Substitutions in a minibinder against bacteriophage lambda head decoration protein D

The target was bacteriophage lambda head decoration protein D, from Hyphomicrobiales.

Target sequence, possibly a single domain of the protein: MVALTTPRIPPEKAGATSTAPVAAGVLIHGGAITVMEAGLAVPGKTAAGLIVLGIADATADNSGGANGALSVTTRRGTFAFQTLATDAVLPADIGKPCFLVDDQTVARTSAGNTRSEAGTVIDVDAQGVWVRLGF

Starting binder sequence: DEEDEFWREAARMRQRLEREAERRGQSKDAAGRVYGRWVARRARQDPDFRAFLHRNFRLDDDELDQ

Backbone model:
């Protein structure tokens, strides 16, 4: 292990984007909540243990490809999504976590740990539920 | 108006159910399940409430009619 003996200027990432390999047979629509599952990007869904990456910056169509044949660029940020009527995120939930249902839908609870955390509820209005996605 | 009344009704019911679950030492998930059943029942009883749900939330009519 070698410690620095002179200064350096490390590489810097400026934004909230990342790139991940897309799972085999998967299509990810632009704007979809995108998650990491076993090292590969897939659209948001109901499952435990998923890590939200952000929204897909553009459509990534790996429907005919092998694991990692192409990659998706995702953006973290605060975006509007739909919520389930039967487990709805409501204005009283502002500031609390919400949970992932599918690639455009969040819910109030984890439904007994069957859903992964999507992010933090920022606002609820006519456009939907505003969620700060991911990390 | 009626839209605002439905929003307030849903908010009050959810808050009540969460307070009751907390007092009983039950989880947030347990309160959420009770709330979901209430939403479905309320929508079956009142077509205006059902329309309110269609305008504002993701829902499946088959789920509500169970």

None of these binders was made or assayed, so every structure and outcome described here is a computed prediction.

Round 1 made the substitution R14Q in the binder's first helix, and predicted binding was essentially unchanged. The arginine had hydrogen-bonded to the backbone of target A88, rested against target L90 and R108, and formed a salt bridge with target D93. Glutamine kept all but the salt bridge, and replaced a like-charge pairing with target R108 by a hydrogen bond. Loss and gain may have cancelled. The starting design remained the parent sequence.

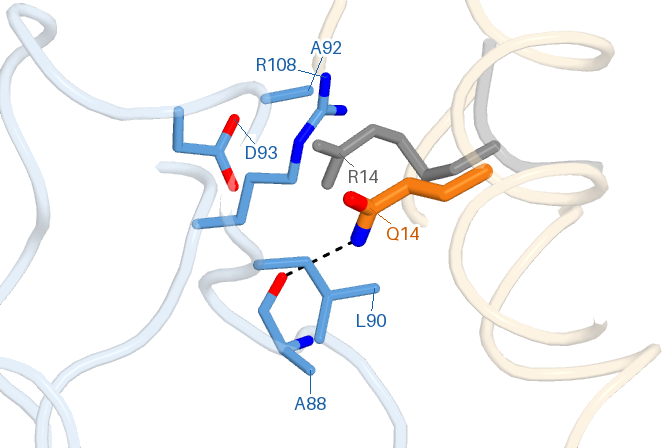
R14Q beside target A88, L90, D93 and R108, with the old side chain in gray, the new one in orange and target residues in blue. Throughout, dashed lines are the polar contacts of just the one model drawn; only those that persist from model to model count as bonds in the text.

In round 2, L59F, in the loop after the third helix, came out level with the parent sequence by the score. Leucine had only grazed target A85, whereas phenylalanine lay against it, and binder R58 traded a hydrogen bond to target Q82 for one to T105. The added contact brought no apparent benefit, and leucine stayed.

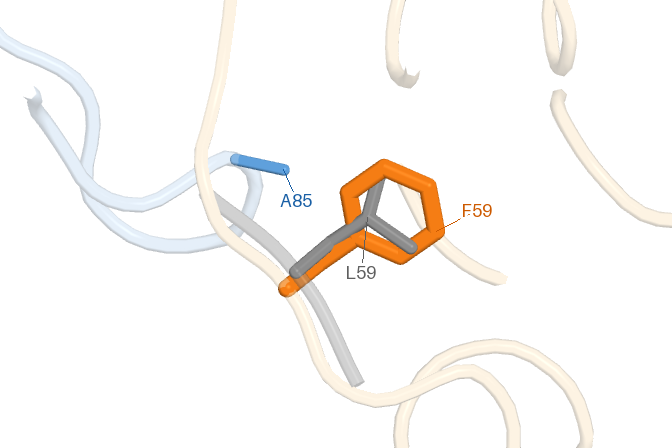
L59F next to target A85.

Round 3 introduced E18D in the first helix, which outperformed the parent sequence in silico by a wide margin. Both acids formed a salt bridge with target R108, but with aspartate present, binder K28 no longer held its positive charge near that arginine. The shorter side chain may have arranged this charged cluster more favorably, although the contacts only partly explain so large a gain. E18D was carried forward.

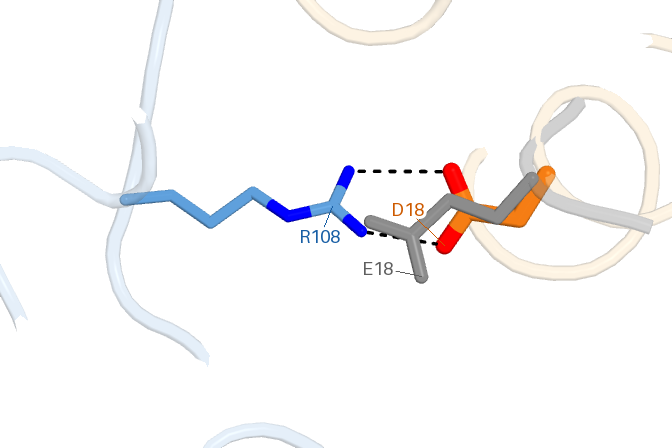
E18D next to target R108.

With R58V in round 4, in the loop after the third helix, predicted binding was greatly improved. The arginine's hydrogen bond to target Q82 and salt bridge with target D102 disappeared. Valine kept the packing against target Q82, L84 and T105, extended it to T83, and preserved the main-chain hydrogen bonds to target T83 and A85. Beta-branched residues favor an extended backbone, so valine plausibly steadied this strand-like pairing while covering the adjacent surface. R58V joined the parent sequence.

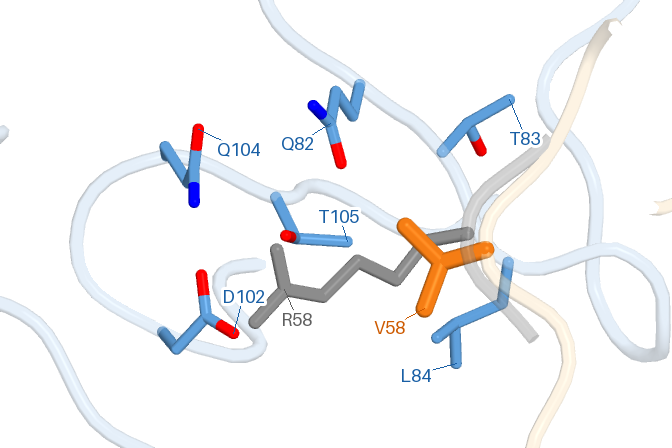
R58V among target Q82, T83, L84, D102 and T105.

Round 5 tested D18M in the first helix, and the variant was far inferior by the score. Uncharged methionine could not replace the salt bridge with target R108 and found no lasting contact of its own. Binder R14 also stopped leaning on that arginine, suggesting that the acid had helped hold it in place. Aspartate was retained.

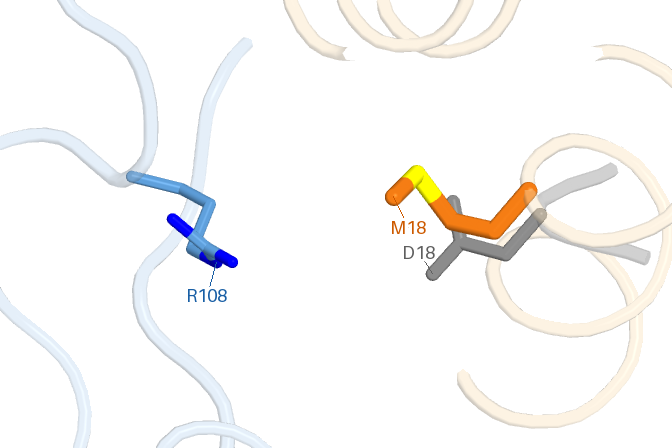
D18M shown with target R108.

L17F, one position earlier in the same helix, left predicted binding about the same in round 6. Neither leucine nor phenylalanine engaged the target consistently, so the larger ring presumably had nothing to work against. It was not adopted.

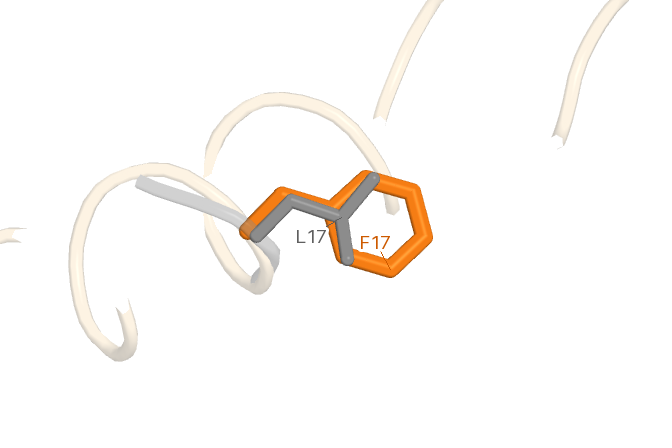
L17F, with no target residue near enough to be drawn.

Round 7 returned to the loop with L59V, which proved superior to the parent sequence by the score. In this background leucine lay against target A85, and the smaller valine only brushed it. Nearby, however, binder E63 settled onto target T86 and regained a hydrogen bond to it that had been present in the starting model. Since phenylalanine had not helped at position 59, the benefit probably came from how the loop positioned the following helix, more than from direct contact. L59V entered the parent sequence.

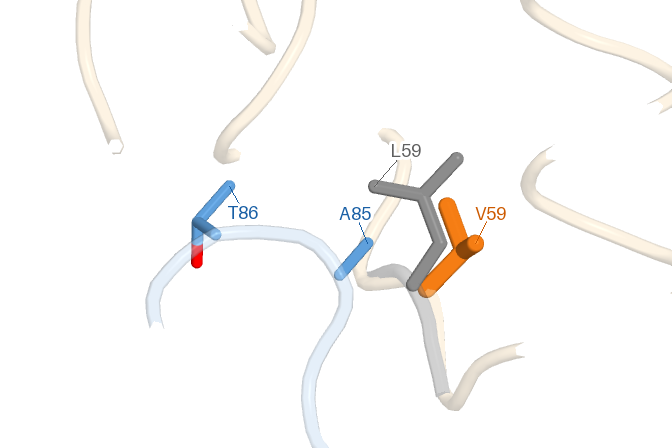
L59V near target A85 and T86.

In round 8, G32H in the second helix underperformed in silico. Glycine had sat just within reach of target T86, D87 and T109. Histidine hydrogen-bonded to target D87 and the T86 backbone, and pressed against D87 and T109. These new contacts do not account for the decline, though crowding or the cost of stripping water from polar groups may have outweighed them. Glycine was kept.

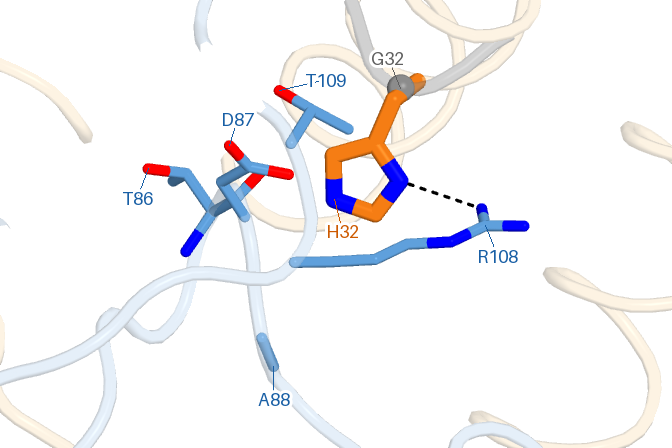
G32H facing target T86, D87 and T109.

Round 9 trimmed the loop side chain at position 58 with V58A, and predicted binding was sharply reduced. The main-chain hydrogen bonds to target T83 and A85 survived, but the packing against target Q82, T83, L84 and T105 was gone, and binder F57 came away from target L90. Taken with round 4, this suggested that the site suited a compact, branched side chain, arginine being too flexible and alanine too small. Valine remained.

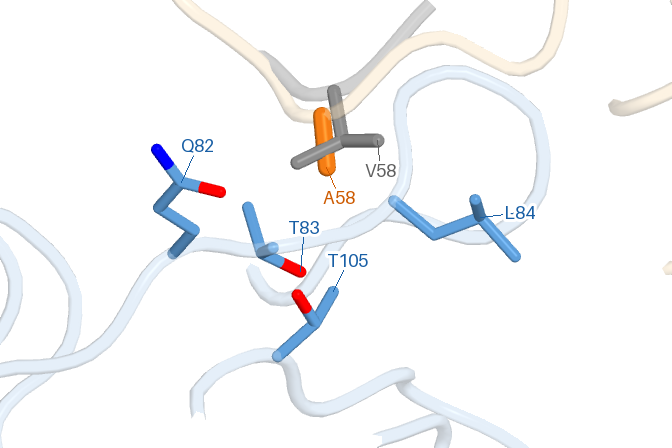
V58A with target Q82, T83, L84 and T105.

E63D, made in the fourth helix in round 10, was inferior by the score. Glutamate had touched and hydrogen-bonded to target T86, while aspartate held no stable contact, probably because it was a methylene too short. The same exchange had helped at position 18, so the value of a conservative substitution appeared to depend on local geometry. The parent sequence kept E63.

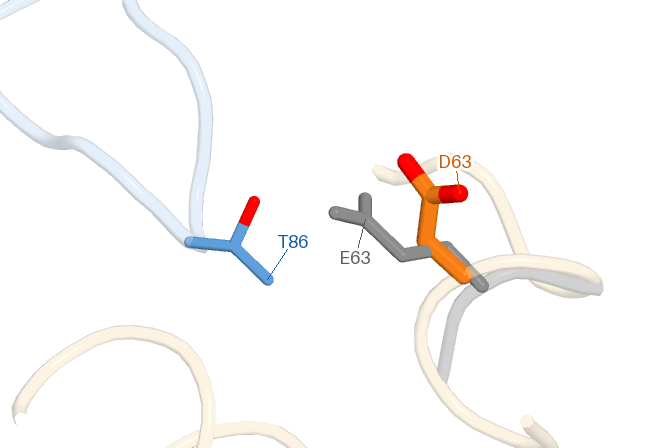
E63D beside target T86.

Round 11 changed the neighboring residue with D62A, and predicted binding hardly moved. Neither side chain had a persistent partner on the target, which suggested that this acid contributed little to the interface. The substitution was set aside.

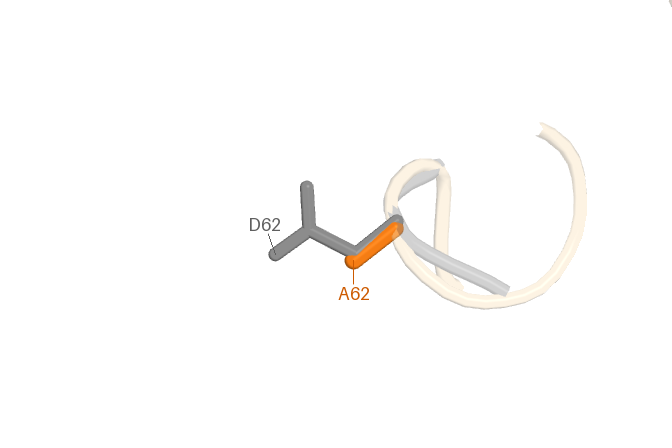
D62A, with no target residue within drawing distance.

In round 12, D4R reversed a charge near the start of the first helix and performed on a par with the parent sequence in silico. The position made no regular contact with the target before or after, a likely reason for its indifference to charge. D4 stayed.

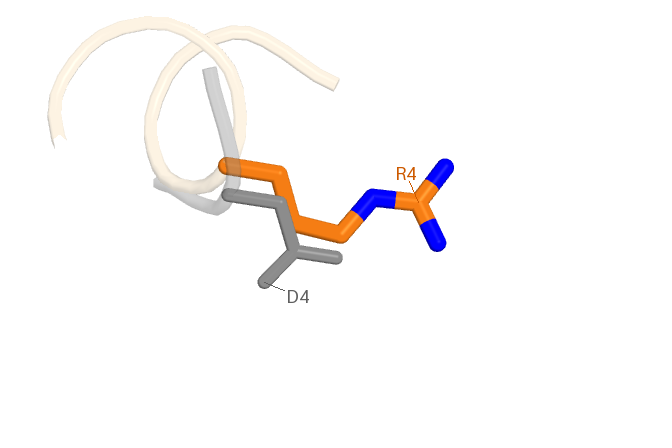
D4R, with no target residue close enough to appear.

Round 13 placed K28P in the second helix, with predicted binding effectively unchanged. Lysine had lain against target R108, whereas proline only skimmed target T109. The lysine contact therefore seemed dispensable, but the substitution offered no advantage and was not kept.

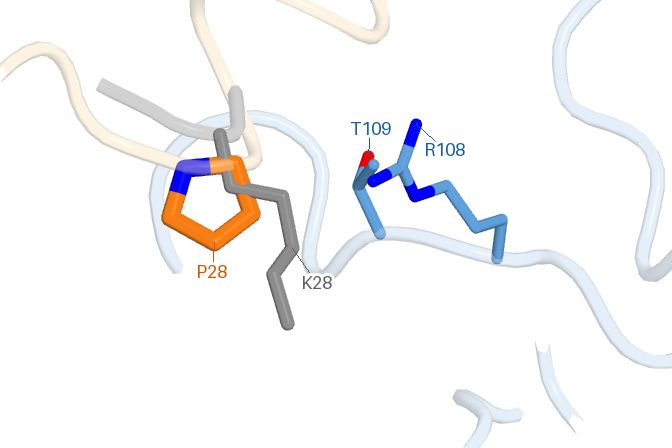
K28P near target R108 and T109.

R14P, in the first helix, underperformed heavily in silico in round 14. Proline still touched target L90 but lost the hydrogen bond to the target A88 backbone, the salt bridge with D93 and the packing against R108. New contacts from binder F6, W7 and A10 to target L90 or P91 did not compensate. Because glutamine had been tolerated without the salt bridge, the likelier causes were the other lost contacts and distortion of the helix by proline. R14 was retained.

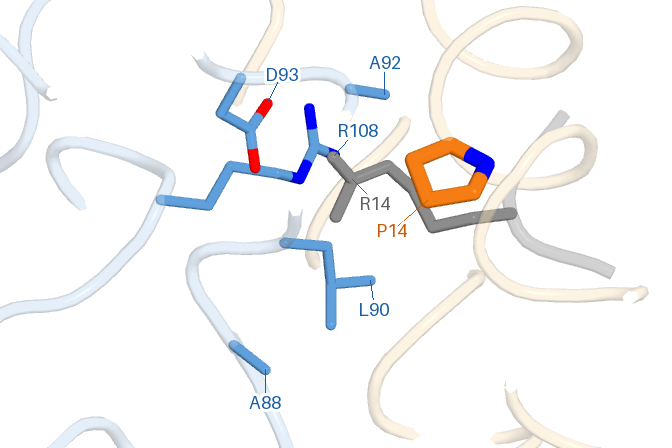
R14P among target A88, L90, D93 and R108.

Round 15 tried G36A in the second helix, which was roughly equal to the parent sequence by the score. The added methyl group turned a glancing contact with target T86 into a fuller one. Meanwhile binder V58 lost touch with target T105, and binder K28 brought its charge close to target R108, possibly offsetting any gain. Glycine stayed in place.

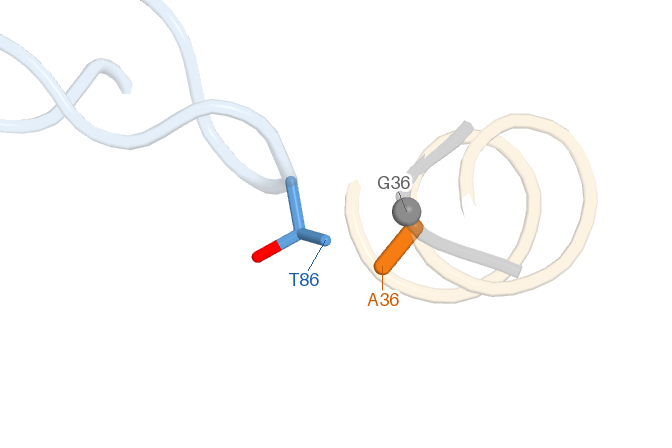
G36A next to target T86.

Round 16 made L53P in the third helix, and predicted binding was greatly reduced. Leucine had rested on target A85, but the proline variant could not be placed reliably on the target, leaving its contacts uncertain. Proline lacks the amide hydrogen used in helical hydrogen bonding, so it may have disrupted the helix leading into binder F57 and V58. It was rejected.

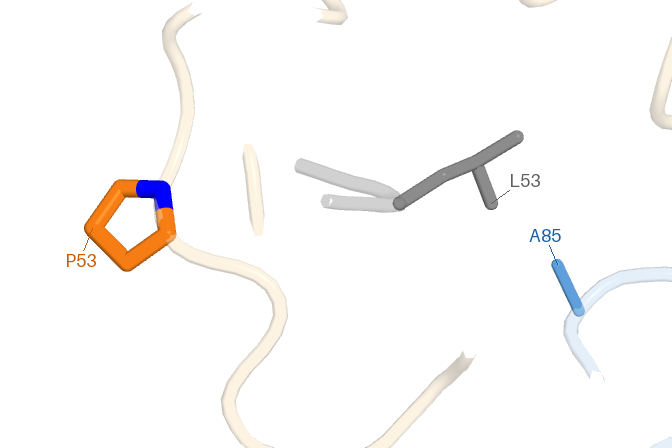
L53P overlaid on the pose of the parent sequence, beside target A85.

Round 17 repeated D18M, now in a parent sequence carrying V59, and the variant underperformed in silico. As in round 5, target R108 lost both its salt bridge to the binder and its packing with binder R14. This time the positive charge of binder K28 also came near it. The repeat supported a preference for an acid here, and D18 was kept.

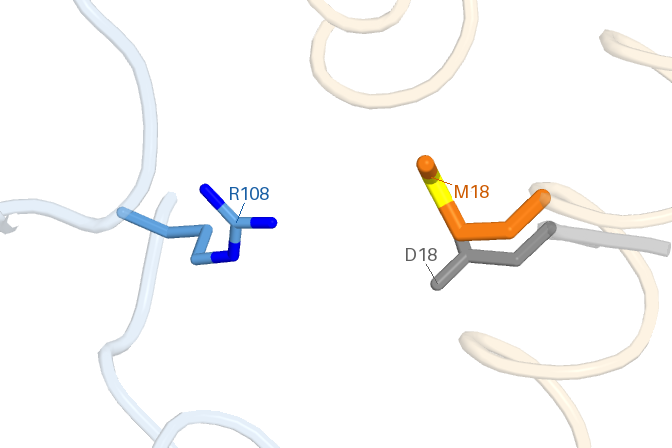
D18M in the V59 background, with target R108.

The best design was the one from round 7, which combined E18D, R58V and L59V. It far outperformed the starting design in silico, and its interface was modelled with confidence.

Final binder sequence: DEEDEFWREAARMRQRLDREAERRGQSKDAAGRVYGRWVARRARQDPDFRAFLHRNFVVDDDELDQ

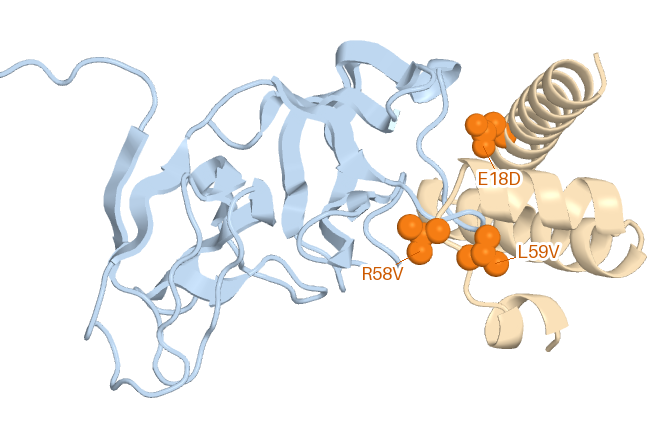
The whole final complex, with the target in pale blue, the binder in pale orange and the side chains that differ from the start as orange spheres.

Against this target, the predictions favor a binder loop that pairs its backbone with target T83 and A85 and presents a compact, branched side chain, valine, at position 58. Binder F57 and L53 supplied the surrounding hydrophobic contact, although F57 was never varied and L53 was changed only to proline. Target R108 is best met by an acid at binder position 18, with aspartate preferred to glutamate. Binder position 14 suits a long polar side chain, arginine or glutamine, that can reach the backbone of target A88 while lying against L90 and R108. Valine at binder position 59 and glutamate at 63 together favor contact with target T86.

The predictions argue against proline at binder positions 14 and 53, loss of the charge at 18, shrinking V58 or E63, and a bulky residue such as histidine at 32. Substitutions at binder positions without steady target contact made little difference, and extra contacts did not by themselves improve predicted binding.